# Side-chain changes in a minibinder against an Oceanispirochaeta RNA-binding protein

The target was an RNA-binding protein from Oceanispirochaeta, possibly just one domain of it.

Target sequence: MMNMSLLWKGVCSMSETTVQDVYLGNLSYDISDEDLYEILEQFGPVTDVNHIQKKGIAYVKFAQEEDAEMAIKSLEGVPFLGRKLIMDWAKPKKMSTRK

Starting binder, 81 residues: QQQQELEEEEEELEQLEAEAEASSSKSAKAARKIKVLIIIARIILRLIKRYGPGGTLKSYIKIIKEIIKKIKKFLKKLKNL

Predicted complex (target, then binder):
Amino acid sequence: MMNMSLLWKGVCSMSETTVQDVYLGNLSYDISDEDLYEILEQFGPVTDVNHIQKKGIAYVKFAQEEDAEMAIKSLEGVPFLGRKLIMDWAKPKKMSTRK
Amino acid sequence: QQQQELEEEEEELEQLEAEAEASSSKSAKAARKIKVLIIIARIILRLIKRYGPGGTLKSYIKIIKEIIKKIKKFLKKLKNL
């Protein structure tokens, strides 16, 4: 959690410049980061993939929000490796350093 | 024999991709949905090749066949527009 004094130093604007992450859930443990890139780049350039393989989830950043929206609409609920893919806009992260 | 079945499914995906491209002028949105399904099927095929024939091969082949069936349904609708 960021300190209020950091906000007045202009740090608060940094979080607004990033395209919102796309959440992928219910992923097979067999899938790799490279596989995720291949699927997602069909919708447009992907700038980051944060694959948490142990949980079967990933957070993905697209260069363009329009491409991310199309990916969600096209991939949500699609059967993938025997599992129904969950895909939606990610919530803001709550799990960072607030402890 | 299961490897031969994989090759048959891969060839069918290539044919379906060509048909979707040929019909894409009728509806780009519908053609994109078909292309996405084809890409997903190709990734599953690549995973089967990466890990080799194993205990999950039959289930992955079944999933690919289900995806191909869905692709054929959407492609039939696209051709009829």

The target's site included a loop bearing Asp30, a helix running through Asp35, Glu38, Ile39, Gln42 and Phe43, and another carrying Met70, Ser74 and Leu75. Next to these, a strand with Val78, Pro79 and Phe80 led into a loop at Leu81 and Gly82.

All structures and shifts in binding here came from computation, not experiment. The starting binder could not be placed reliably on the target, and each mutant was built on the best design so far.

## 1. I43E and I44T

The I43E/I44T mutant's affinity was estimated to be lower than that of the starting binder. Both changes made the binder's second helix more polar, but neither design had a dependable pose, so contacts could not explain the drop. The mutant was discarded.

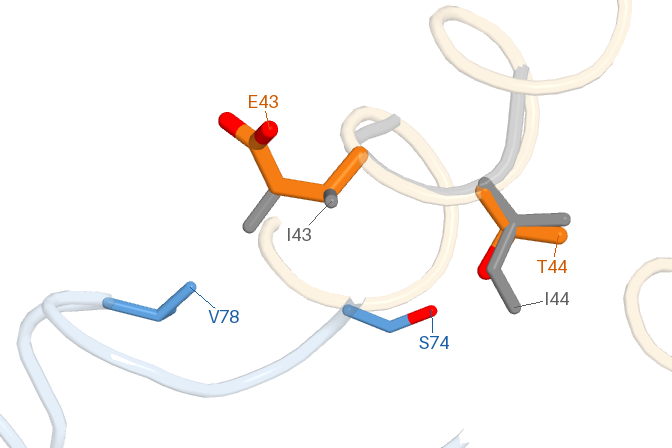
I43E and I44T near target Ser74 and Val78, with the old binder laid onto the new pose; old side chains are gray, new ones orange and target residues blue. The close-ups each come from a single predicted structure, whose polar contacts are dashed; the description keeps to bonds found in a majority of the models.

## 2. A30L and L37F

For A30L with L37F, predicted binding moved upward, and both were kept. A credible pose emerged, with binder Phe37 in the second helix resting against target Val78, while binder Leu30 found no lasting partner. The aromatic ring plausibly suited that hydrophobic strand, although neither change was tested alone.

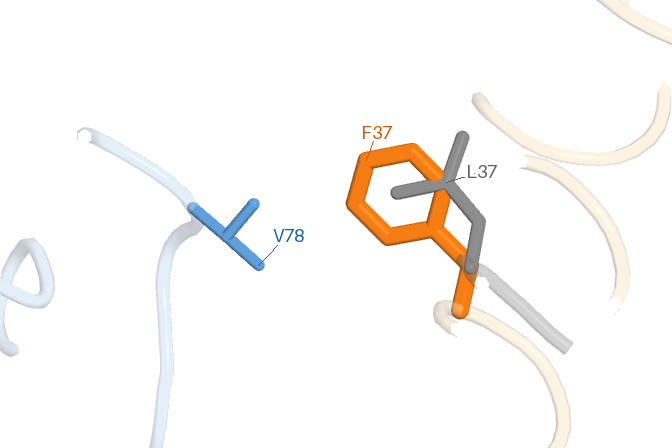
L37F beside target Val78.

## 3. R50T and I67F

R50T plus I67F, modelled against the target, gave a large loss in affinity. Binder Arg50 had only grazed target Ser32, and Ile67, in the binder's third helix, had only grazed target Pro79. Such faint contacts did not explain why the pose became unreliable. Both changes were dropped.

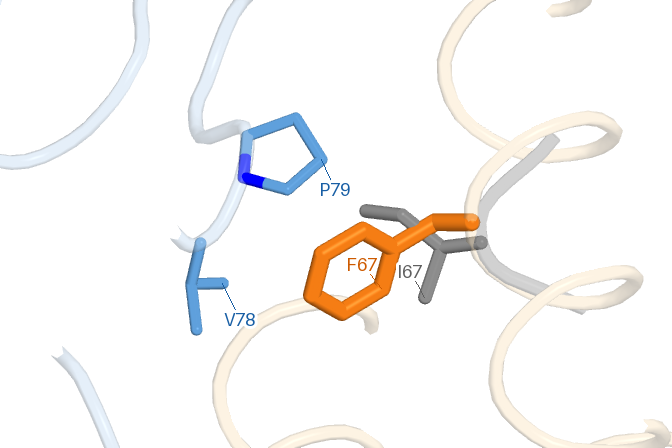
I67F with target Val78 and Pro79.

## 4. I39V and K70E

With I39V and K70E in place, the binder was predicted to roughly match the best design so far. Binder Val39 lay against target Glu38, Ile39 and Gln42 just as the isoleucine had, while binder Glu70 gave up the lysine's marginal touch on target Pro79. Little changed at the interface, and neither was kept.

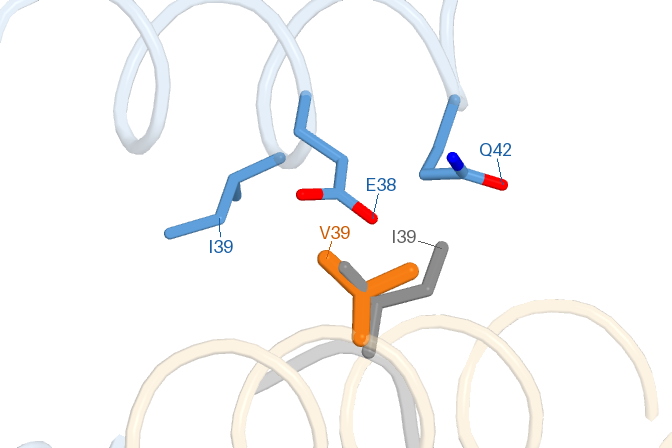
I39V against target Glu38, Ile39 and Gln42.

## 5. I67M

Modelling suggested that, upon I67M, the binder retained about the same affinity. Methionine brushed target Pro79 as lightly as isoleucine had, so a more flexible hydrophobic chain apparently added nothing. Binder Ile67 stayed.

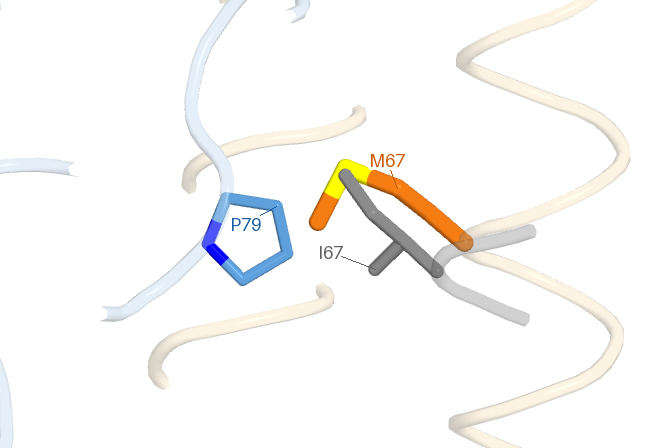
I67M near target Pro79.

## 6. I43V and R46N

When I43V and R46N were made, predicted binding went down sharply. In the second helix, binder Ile43 had nestled against target Asp35, Ile39 and Phe80, and binder Arg46 had formed salt bridges with target Asp35 and Glu38. Valine is shorter and asparagine is uncharged, so either could have cost the binder its defined pose. Both were rejected.

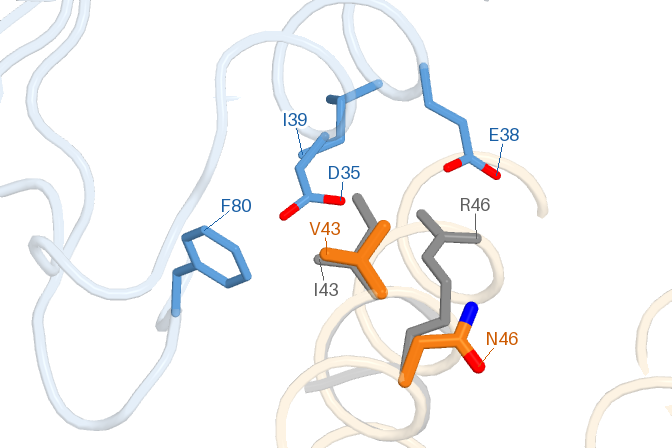
I43V and R46N laid onto the earlier design's pose, with target Asp35, Glu38, Ile39 and Phe80.

## 7. R32I

The R32I mutant's affinity was estimated to be far lower than that of the best design so far. Arg32, in the binder's second helix, had lain against target Phe43 and Met70, and with isoleucine no trustworthy pose remained. Those hydrophobic neighbours might have been expected to welcome isoleucine, so the contacts left this unexplained. It was not kept.

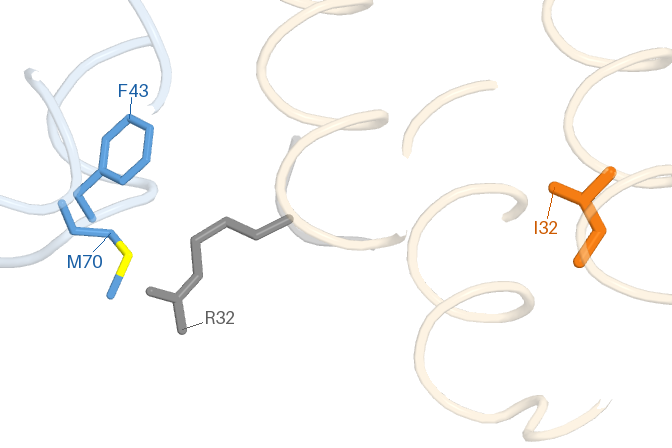
R32I laid onto the earlier design's pose, beside target Phe43 and Met70.

## 8. I39R and L47N

For I39R with L47N, the computed direction of binding was steeply downward. Binder Ile39 had sat against target Glu38, Ile39 and Gln42, and binder Leu47 against target Asp30 and Leu81. The mutant could not be placed with confidence and was dropped. Losing hydrophobic contact at either position may have been responsible.

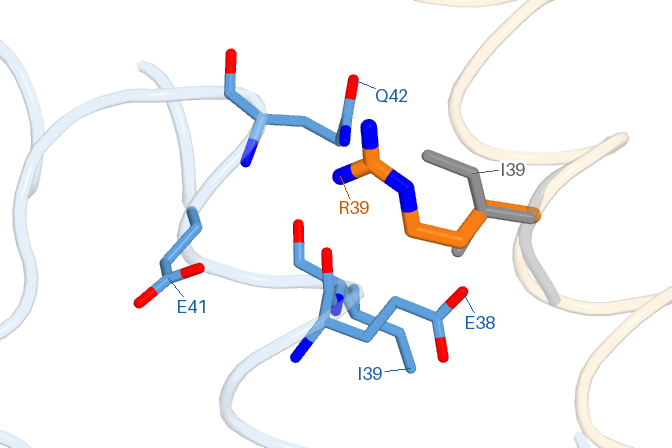
I39R laid onto the earlier design's pose, with target Glu38, Ile39, Glu41 and Gln42.

## 9. V36T and L47K

V36T plus L47K gave a predicted gain in affinity, and both were carried forward. Binder Lys47 preserved the leucine's contact with target Leu81 while adding a salt bridge to target Asp35 and a hydrogen bond to the target's Asp30 backbone. A long hydrocarbon stem with a positive tip seemed well suited to this acidic edge.

Binder Thr36 traded the valine's contacts with target Phe43 and Leu75 for a hydrogen bond to Gln42, so it may also have contributed. Binder Ile43 lost contact with target Ile39.

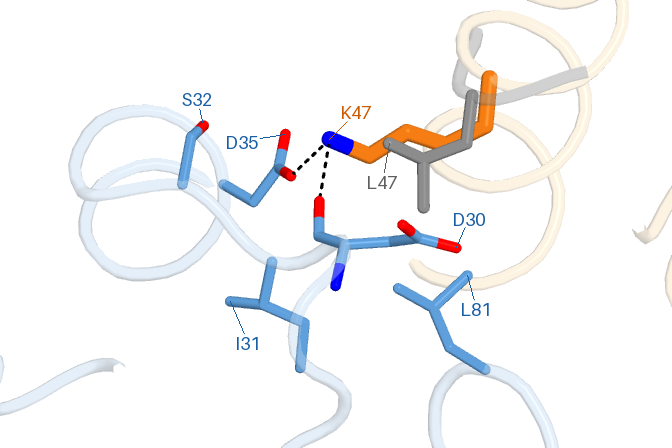
L47K among target Asp30, Ser32, Asp35 and Leu81.

## 10. I63D and K70M

With I63D and K70M in the third helix, the binder appeared in the model to outbind the best design so far, and it took over. Binder Ile63 had simply leaned on target Gly82, whereas Asp63 met Pro79 and hydrogen-bonded to the backbone of Leu81 and Gly82. A short carboxylate is a natural partner for a loop's exposed amides. Binder Met70 only skimmed target Val78 and Pro79, much as lysine had skimmed Pro79.

The second helix's contacts shifted too: binder Lys29, Arg32 and Lys33 reached target Met70, Gln42 and Ser74 respectively, while binder Thr36 lost its hydrogen bond. The credit could not be assigned to either change alone.

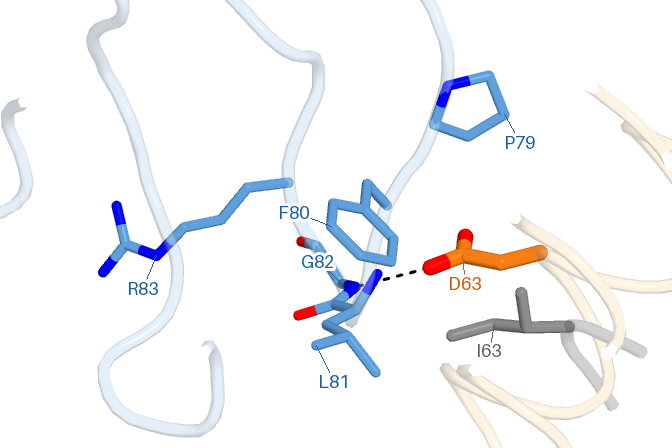
I63D beside target Pro79, Leu81 and Gly82.

## 11. I40V

Modelling suggested that I40V left affinity essentially unchanged. At this second-helix position, valine still reached target Ile39 and Phe80, so the isoleucine's extra methyl group seemed to contribute little. Binder Ile40 remained.

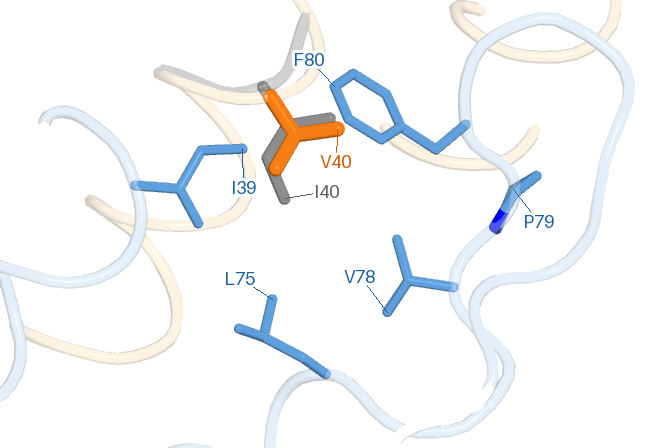
I40V with target Ile39, Leu75, Val78 and Phe80.

## 12. K35Q

When K35Q was made, predicted binding stayed about where it was. Both side chains only grazed target Gln42 from the binder's second helix, suggesting a peripheral position where charge mattered little. The change was not adopted.

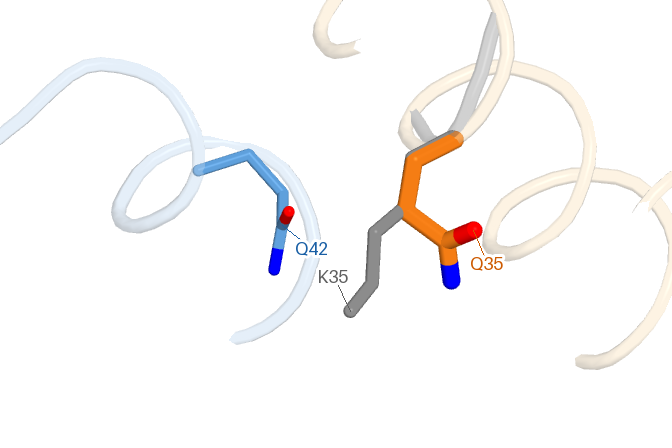
K35Q near target Gln42.

## 13. Y60H and D63A

The Y60H/D63A mutant's affinity was estimated to be much lower than that of the best design so far. Binder Tyr60 had hydrogen-bonded to target Asp30 and rested on Leu81, but the shorter histidine scarcely reached Asp30. Binder Ala63 held none of the aspartate's contacts, and binder Glu66 lost a salt bridge to target Lys84. Together the changes probably loosened the third helix's hold on the loops, and both were discarded.

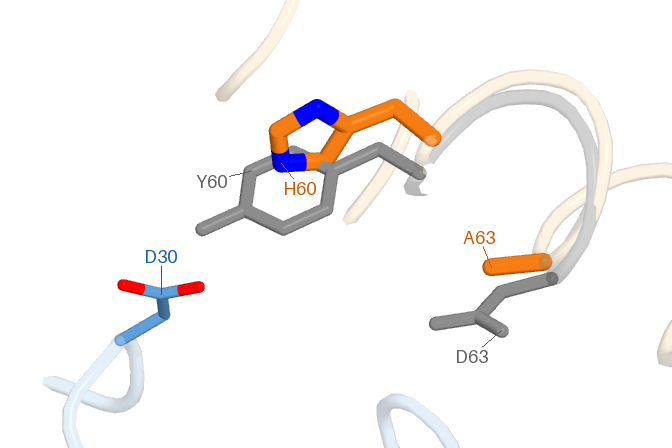
Y60H and D63A with target Asp30, the old binder laid onto the new pose.

## 14. R32T and I40Y

For R32T with I40Y, predicted binding headed strongly downward, and the pair was rejected. Binder Thr32 kept the contact with target Phe43 but not Gln42. Binder Tyr40 added target Leu75 and Val78 to the isoleucine's partners, yet binder Lys47 lost target Leu81, and binder Asp63 lost target Pro79 and its hydrogen bond to Leu81. The rigid ring may have wedged the binder away from that loop.

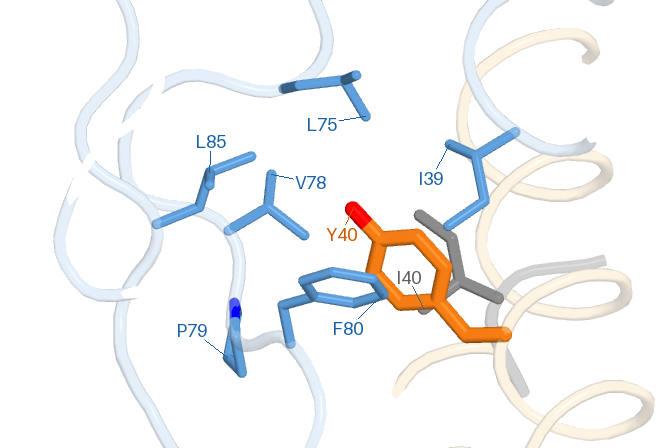
I40Y among target Ile39, Leu75, Val78 and Phe80.

## 15. I43V and D63S

I43V plus D63S came out as a loss in computed affinity, and neither was kept. Binder Val43 still met target Asp35, Ile39 and Phe80 but fell short of Glu38. Binder Ser63 stayed against target Pro79 without the aspartate's backbone hydrogen bonds. Either shortening could have contributed.

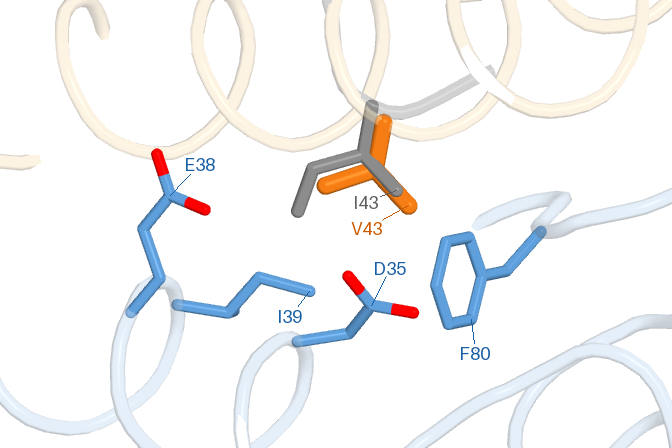
I43V with target Asp35, Glu38, Ile39 and Phe80.

## 16. K33E and D63H

With K33E and D63H, the binder was predicted to underperform the best design so far, which stayed. Binder Glu33 lost the lysine's contact with target Ser74, and nearby contacts with target Gln42, Phe43 and Met70 were disturbed. Binder His63 lay against target Leu81 and Gly82 without hydrogen-bonding to them. Like alanine and serine, it seemed a poor substitute for aspartate, though each came with another change.

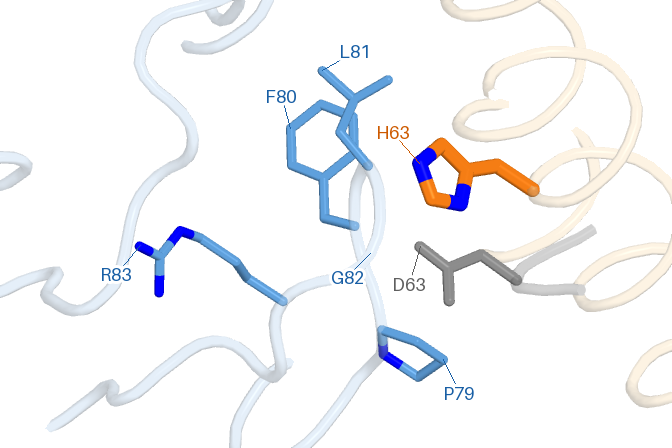
D63H beside target Pro79, Leu81 and Gly82.

## 17. R32T

Modelling suggested that, upon R32T alone, the binder gained affinity, so the change was kept. Binder Thr32 sat against target Phe43 and Met70, where arginine had met Gln42 and Phe43, and the gain came despite the loss of binder Glu66's salt bridge to target Lys84.

The contacts did not reveal why threonine helped when isoleucine, in an earlier background, had hurt. The result did point to Tyr40 as the likely liability in mutant 14.

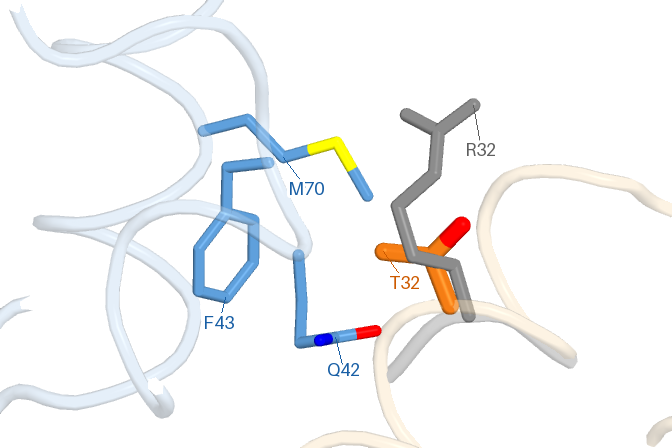
R32T with target Gln42, Phe43 and Met70.

## 18. T36Y and I44Y

When T36Y and I44Y were made, predicted binding fell a long way, and both were dropped. Binder Tyr36 left target Phe43 for Ile39, Leu75 and Val78. Binder Tyr44 gave up target Phe80, stayed against Leu81 and hydrogen-bonded to the backbone of Leu81 and Gly82. Meanwhile binder Asp63 lost its bond to target Leu81, and both it and binder Glu66 lost target Pro79. The bulky rings may have displaced the third helix.

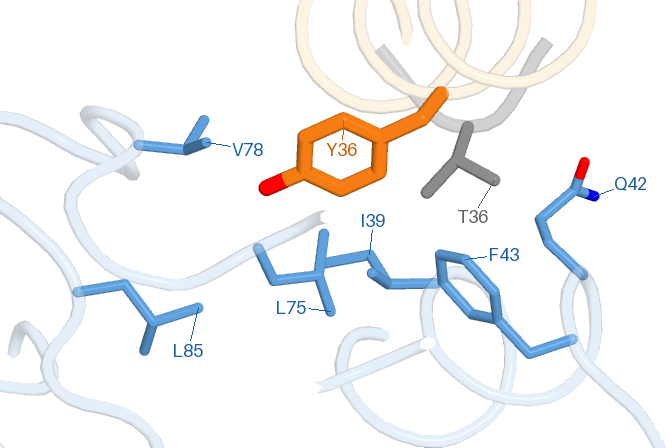
T36Y among target Ile39, Phe43, Leu75 and Val78.

## 19. I40M and I67L

The I40M/I67L mutant's affinity was estimated to be higher than that of the best design so far, and both changes were kept. Binder Met40 held target Ile39 and Phe80 and extended to Leu75 and Val78, as tyrosine had, but without disrupting the loop contacts, perhaps because it could flex.

Binder Leu67 only brushed target Val78 and Pro79, loosening the isoleucine's contact with Pro79, while binder Met70 settled onto Val78. Met40 was the more obvious contributor, but it was never tested alone.

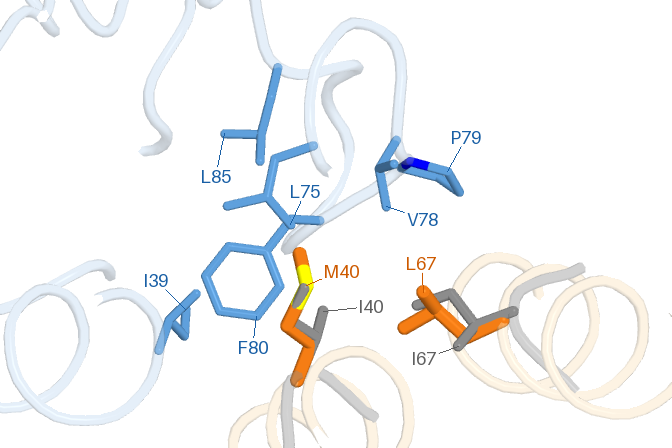
I40M and I67L with target Ile39, Leu75, Val78, Pro79 and Phe80.

## What this target wanted

Mutant 19 was the best overall, with a confidently modelled interface and far better predicted binding than the start. It carried A30L, R32T, V36T, L37F, I40M, L47K, I63D, I67L and K70M.

Final sequence: QQQQELEEEEEELEQLEAEAEASSSKSAKLATKIKTFIIMARIILRKIKRYGPGGTLKSYIKDIKELIKMIKKFLKKLKNL

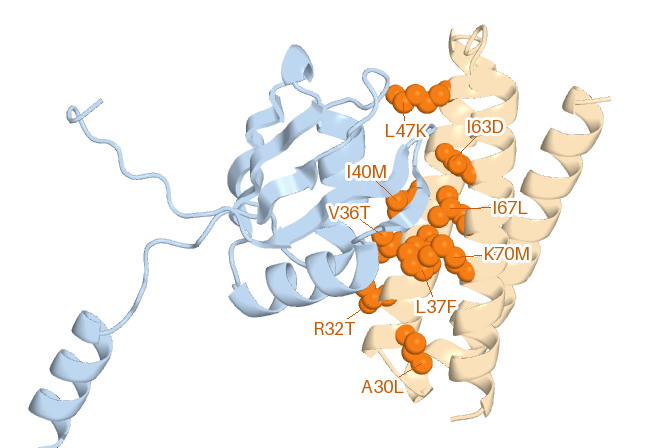
The final complex, with the target pale blue, the binder pale orange and side chains that differ from the start as orange spheres.

The predictions favored a hydrophobic centre on the binder's second helix, with Phe37, flexible Met40, Ile43 and Ile44 covering target Ile39, Leu75, Val78, Phe80 and Leu81. Small threonines at binder positions 32 and 36 sat against target Gln42 and Phe43. Long, positive Arg46 and Lys47 complemented target Asp35 and Glu38. On the third helix, the predictions favored hydrogen-bonding groups: Tyr60 for target Asp30, and Asp63 for the backbone of target Leu81 and Gly82.

They disfavored isoleucine at binder position 32, as well as mutants that put tyrosine at 36, 40 or 44, shortened Ile43, removed Arg46's charge or replaced Asp63, although these latter changes were all tested in pairs. Extra contacts in the centre did not appear to pay when they came at the expense of the hold on the target's Leu81 loop.